Designing a minibinder against a MerR family regulator

An arginine juts from a helical row of leucines and isoleucines on the target, a bacterial MerR family transcriptional regulator. The binder is a helical protein of 68 residues. All structures and outcomes here are computed, and none has been measured experimentally.

Target sequence: MTTKRLEQIMMRLPGLNLPERSEYVAWAQLVELTSIEPAQVAELVDLGWITPARTGASEYLFRLRDVYRIHKLMRLVKDLDISFGGGSIIVDLLERIEELEKEIVELRRLV

Starting binder: SETERLVSKMLKAVLRSEAEAEEIKASGDDPEHVESILKELAVMRNFLSAGLSSSEALREGYAKLFNQ

Predicted starting complex, target first:
Amino acid sequence: MTTKRLEQIMMRLPGLNLPERSEYVAWAQLVELTSIEPAQVAELVDLGWITPARTGASEYLFRLRDVYRIHKLMRLVKDLDISFGGGSIIVDLLERIEELEKEIVELRRLV
Amino acid sequence: SETERLVSKMLKAVLRSEAEAEEIKASGDDPEHVESILKELAVMRNFLSAGLSSSEALREGYAKLFNQ
Repeated sequence: MTTKRLEQIMMRLPGLNLPERSEYVAWAQLVELTSIEPAQVAELVDLGWITPARTGASEYLFRLRDVYRIHKLMRLVKDLDISFGGGSIIVDLLERIEELEKEIVELRRLV
Repeated sequence: SETERLVSKMLKAVLRSEAEAEEIKASGDDPEHVESILKELAVMRNFLSAGLSSSEALREGYAKLFNQ
């Protein structure tokens, strides 16, 4: 899939016109950091796995958190020879395990 | 295999987290929050212990765990 198709899909996204205060990267930096292709990003947007922000200059911004998630996904797909869908599930599970570990640490500090 | 290693690492982390949560449960602090954590960890342990190696099995478990 081309950059134009990615832009077409993102133009159909509802109502998100202002980036969050979190760090963001542009498409060129995302590709440099992760080697992801436009068709793969479109698949992740369709799944609701990532939600790029759009600037008024028709550029797309990706949350730094999502860049790290994509990097993990690209490694897992390569290393495990699994589908993009399967890899995204594993990344989500890893993220949830880390969140629960942090909650446990916080609960222990209250004791 | 690399898949088995990743699953094993995830399972080890879940088991460690279960042990820590059980210790907190014994102290009696915030029992609803601790019980919620233990329930979620048990679901994860069951999926990981079954030796999930296919994206289909993982997708089914994900649906049960994160959304409907």

That arginine, R96, forms a salt bridge with the starting binder's E40. Every mutation below is in the binder, and each variant is built from the best design so far and compared with it.

1. Would T3L count as an affinity-maturing mutation? Prediction: yes, by a wide margin, and it is carried forward. Threonine at this position in helix 1 only grazes target L80, while leucine also reaches target I82 and I90. These contacts are light, but a nonpolar side chain probably suits such greasy neighbours better. Binder S55 also gains a hydrogen bond to target S83.

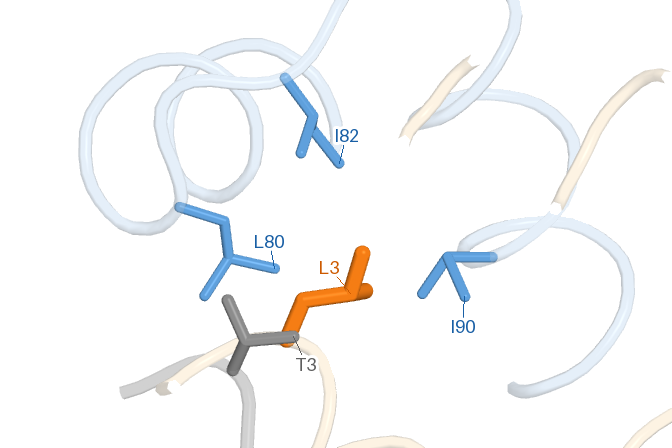
T3L beside target L80, I82 and I90, with the old side chain gray, the new one orange and target residues blue. Here and below, any dashes link polar atoms that lie close in one sampled model; the text goes by what most predictions agree on, which may be fewer bonds.

2. Would E2M hurt how the binder sticks to the target? Prediction: no, likely no real effect, so E2 stays. The glutamate in helix 1 brushes target L80. Methionine brushes target D79 as well, but settles against neither.

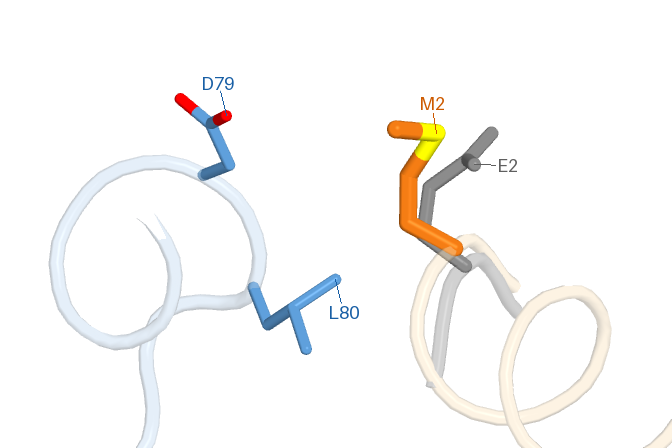
E2M with target D79 and L80.

3. Is the variant with I24Y and L41R going to bind worse? Prediction: yes, far worse, and both are dropped. I24 in helix 1 rests against target L107 and R108, and L41 in helix 2 against target L100. The variant cannot be placed reliably on the target. A bulky ring or a charge in a nonpolar contact could be responsible, but their effects cannot be separated.

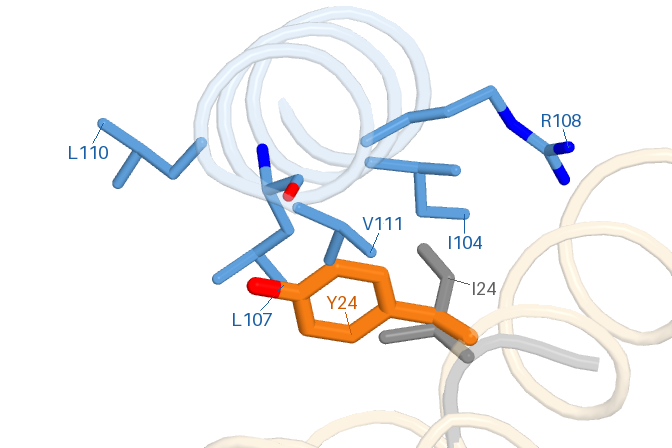
I24Y, with the variant laid onto the earlier design's pose, near target I104, L107, R108, L110 and V111.

4. Would M10G mature affinity? Prediction: no, it erodes affinity severely, and M10 stays. From helix 1, methionine nestles among target I90, L93, L94 and I97. With glycine, no dependable binding arrangement emerges. Removing the side chain presumably leaves that hydrophobic patch uncovered, and may also loosen the helix.

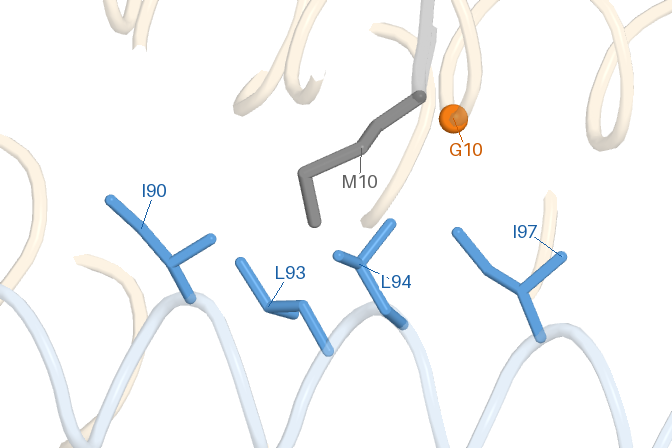
M10G with target I90, L93, L94 and I97.

5. Would E2K weaken the binder's hold? Prediction: no, it should help, and it is carried forward. Glutamate skims target L80, and lysine skims both D79 and L80. A positive charge near the target's aspartate may be useful, since methionine makes the same light contacts without benefit, but no salt bridge appears.

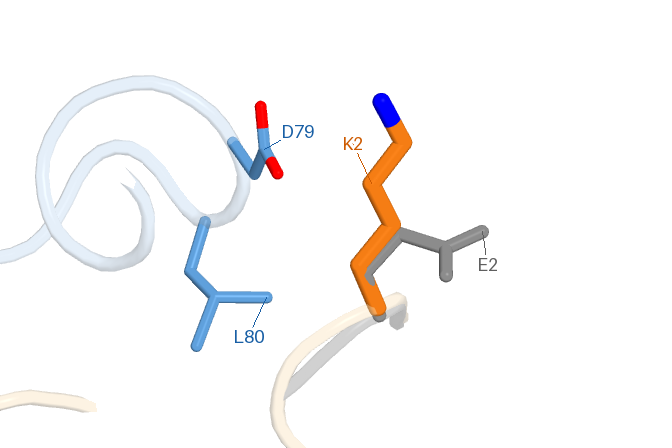
E2K with target D79 and L80.

6. Will the variant with L3T and M10L bind worse? Prediction: yes, far worse, so neither is kept. Threonine retains only a faint contact with target I82, and leucine at position 10 holds target L94 and I97 but gives up I90 and L93. Binder K2 and L6 gain packing, while contacts from S55, L58 and R59 are lost. Undoing T3L could explain much of the drop, so the cost of M10L alone is unknown.

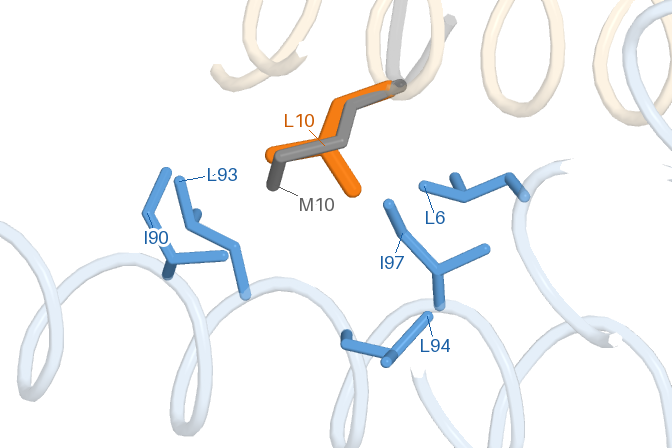
M10L, with the old binder laid onto the new pose, and target L6, I90, L93, L94 and I97.

7. Would E23Q with L41F be considered affinity-maturing? Prediction: no, affinity stays flat, and the pair is set aside. In helix 1, glutamine turns a salt bridge with target R108 into a hydrogen bond. Phenylalanine keeps target L100 and adds I104. Binder S17 gains a hydrogen bond to target E101, while binder E40 loses its packing against target R96. Gains and losses may cancel.

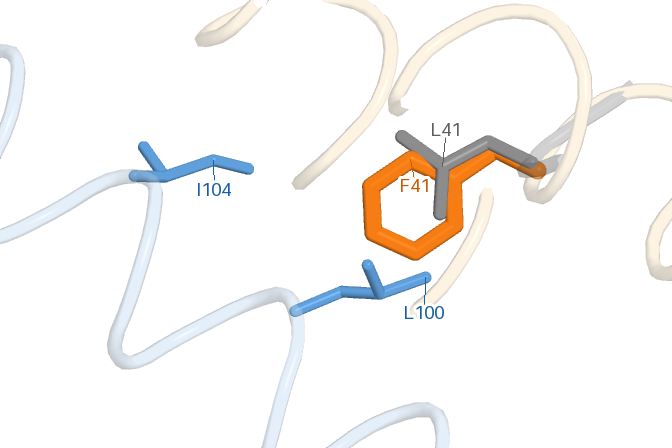
L41F with target L100 and I104.

8. Would L3K hurt binding? Prediction: yes, badly, so L3 remains. Lysine still grazes target L80 and I82 but no longer reaches I90. Binder M10 also loses target I90, and binder S55 its hydrogen bond to the backbone of target S83. New packing by binder Y62 and F66 apparently cannot compensate, and a charge probably sits poorly in this nonpolar corner.

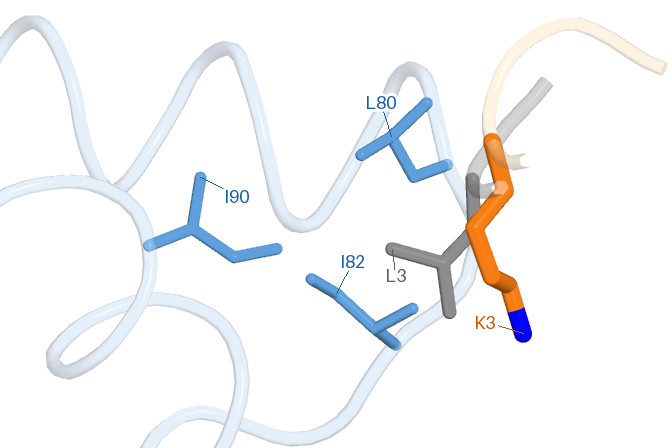
L3K with target L80, I82 and I90.

9. Is the variant with K2H and L58W going to bind less well? Prediction: yes, worse, and both are discarded. Histidine sits more firmly against target L80 than lysine does. In helix 3, L58 lies against target G86 and I90, whereas tryptophan meets I89, I90 and L93. Binder S55 loses its hydrogen bonds to target S83, and binder M10 loses target I90. The large ring may push the helix away, though neither mutation is tested alone.

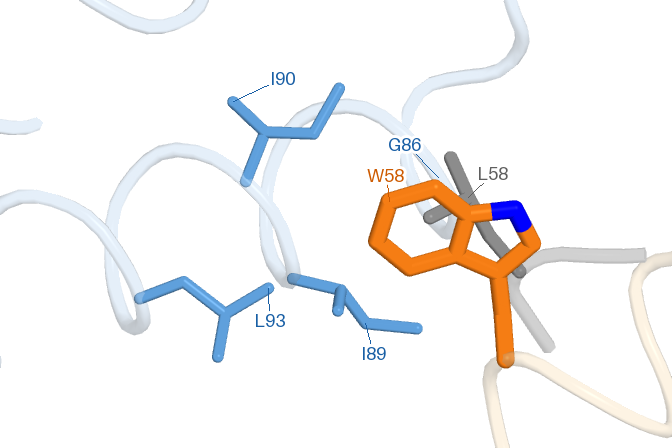
L58W with target G86, I89, I90 and L93.

10. Does M10K mature affinity? Prediction: no, it erodes affinity sharply, and methionine is retained. In place of close packing against target I90, L93, L94 and I97, there is no trustworthy model of the complex. Lysine is long and flexible like methionine, so the likely problem is burying its charge.

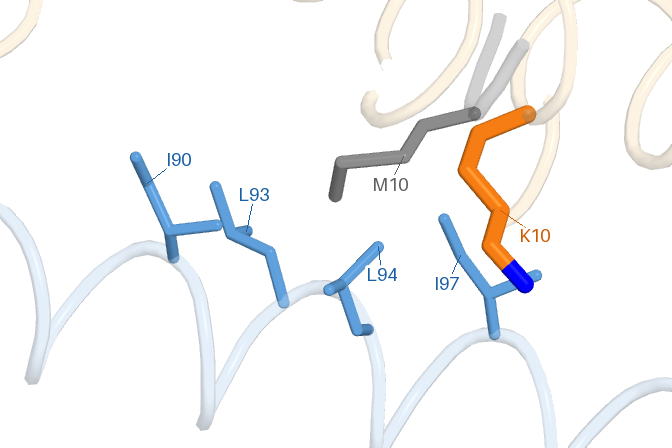
M10K with target I90, L93, L94 and I97.

11. Would D29V with S55D hurt how the binder sticks? Prediction: no, it should help, and both are carried forward. In the loop after helix 1, aspartate touches target V111, while valine covers L110 too, a sensible nonpolar match. In helix 3, D55 keeps serine's hydrogen bonds to target S83 and adds packing against I82 and S83. Binder I24 and S27 also close in on target V111. Either mutation, or both, could supply the gain.

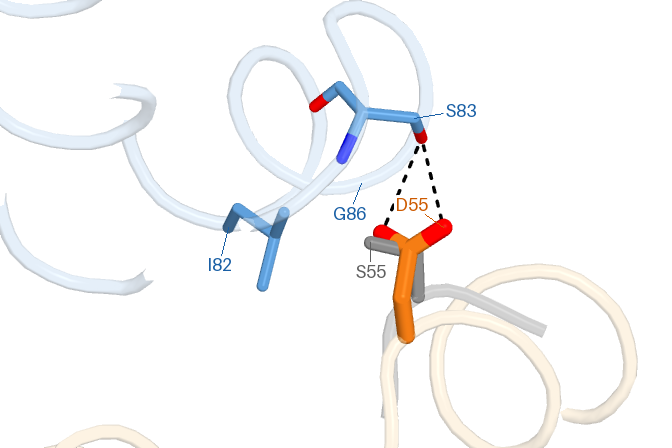
S55D with target I82, S83 and G86.

12. Is the Y62F variant going to bind worse? Prediction: no, about equally, and Y62 stays. Either ring leans from helix 3 onto target I89, which suggests that the hydroxyl adds little in this design.

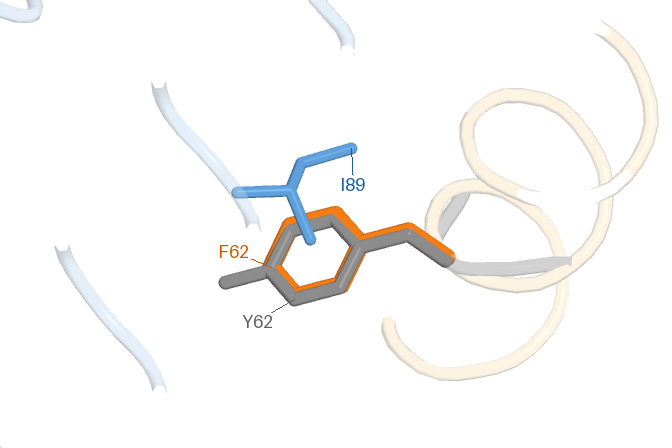
Y62F with target I89.

13. Would K2A be an affinity-maturing change? Prediction: no, affinity stays level, and K2 is kept. Alanine brushes target D79 and L80 as lysine does, while binder R59 loses a hydrogen bond to target S83. The positive charge thus seems dispensable here, and the contacts do not fully explain the earlier benefit of E2K.

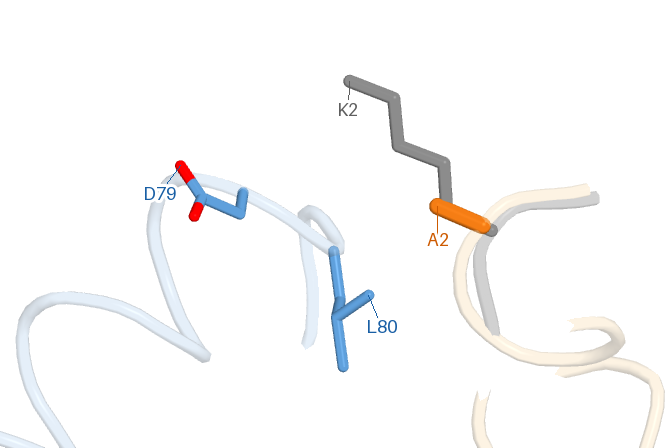
K2A with target D79 and L80.

14. Would E56K loosen the binder's grip? Prediction: no, likely no real effect, so E56 remains. Neither side chain at this helix 3 position makes lasting contact with the target, which is probably why reversing the charge matters so little.

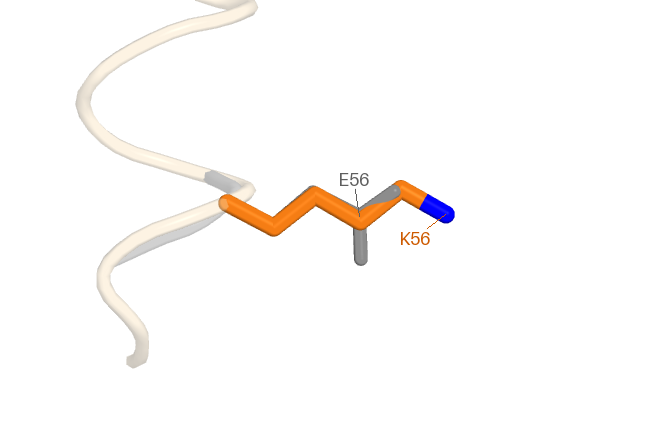
E56K, with no target residue close enough to be drawn.

15. Will the variant with L3A and D55R bind the target worse? Prediction: yes, worse, and neither is adopted. Alanine stays loosely against target L80 and I82 but falls short of I90. Arginine gives up aspartate's packing and hydrogen bonds around target I82 and S83 without finding a stable partner. Binder F47 and L58 lose packing too, despite gains elsewhere. Both mutations plausibly contribute.

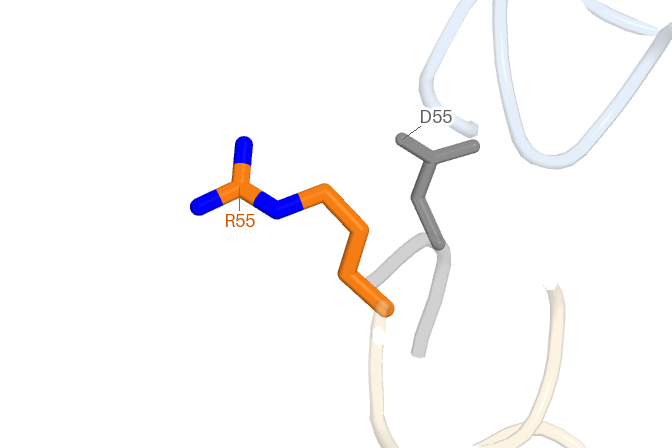
D55R, with the old binder laid onto the new pose and no target residue close enough to be drawn.

16. Would S17G mature affinity? Prediction: no, affinity is essentially unchanged, and S17 stays. This helix 1 serine only skims target E101 and I104, and glycine still skims I104, so there seems little to lose. Binder R59's hydrogen bond to target S83 again disappears without evident cost.

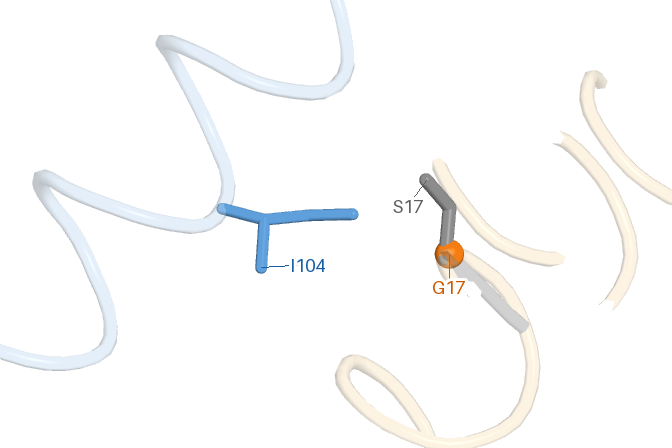
S17G, with the old binder laid onto the new pose, beside target I104.

The best design overall is variant 11, which carries E2K, T3L, D29V and S55D. Its interface is modelled with confidence, and it is predicted to bind far better than the start.

Final binder: SKLERLVSKMLKAVLRSEAEAEEIKASGVDPEHVESILKELAVMRNFLSAGLSSDEALREGYAKLFNQ

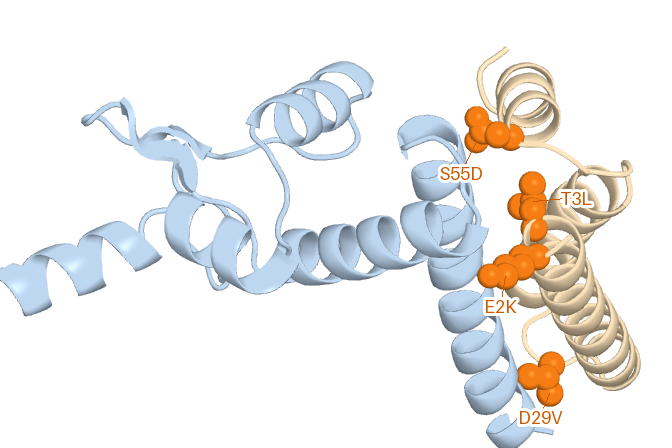
The whole final complex, with the target pale blue, the binder pale orange and side chains that differ from the start as orange spheres.

Against this target, the predictions favor a long nonpolar face with a few well-placed polar groups. The clearest preferences are methionine at binder position 10, against target I90, L93, L94 and I97, and leucine at position 3, light though its contacts are. Binder V14, I24, I37, L41, M44, F47, L58 and an aromatic ring at 62 extend that face, while binder E40 and H33 make polar contacts with target R96 and E103. Valine at 29, beside target L110 and V111, and aspartate at 55, hydrogen bonded to target S83, are favored as a pair.

Binder position 2 does better with lysine than glutamate, although alanine serves as well in the final design, and positions 17 and 56 tolerate the mutations tried. The predictions argue against lysine at 3 or 10, threonine at 3 and glycine at 10. Bulky rings at 24 or 58 and arginine at 41 or 55 also call for caution, though that evidence comes only from paired mutations.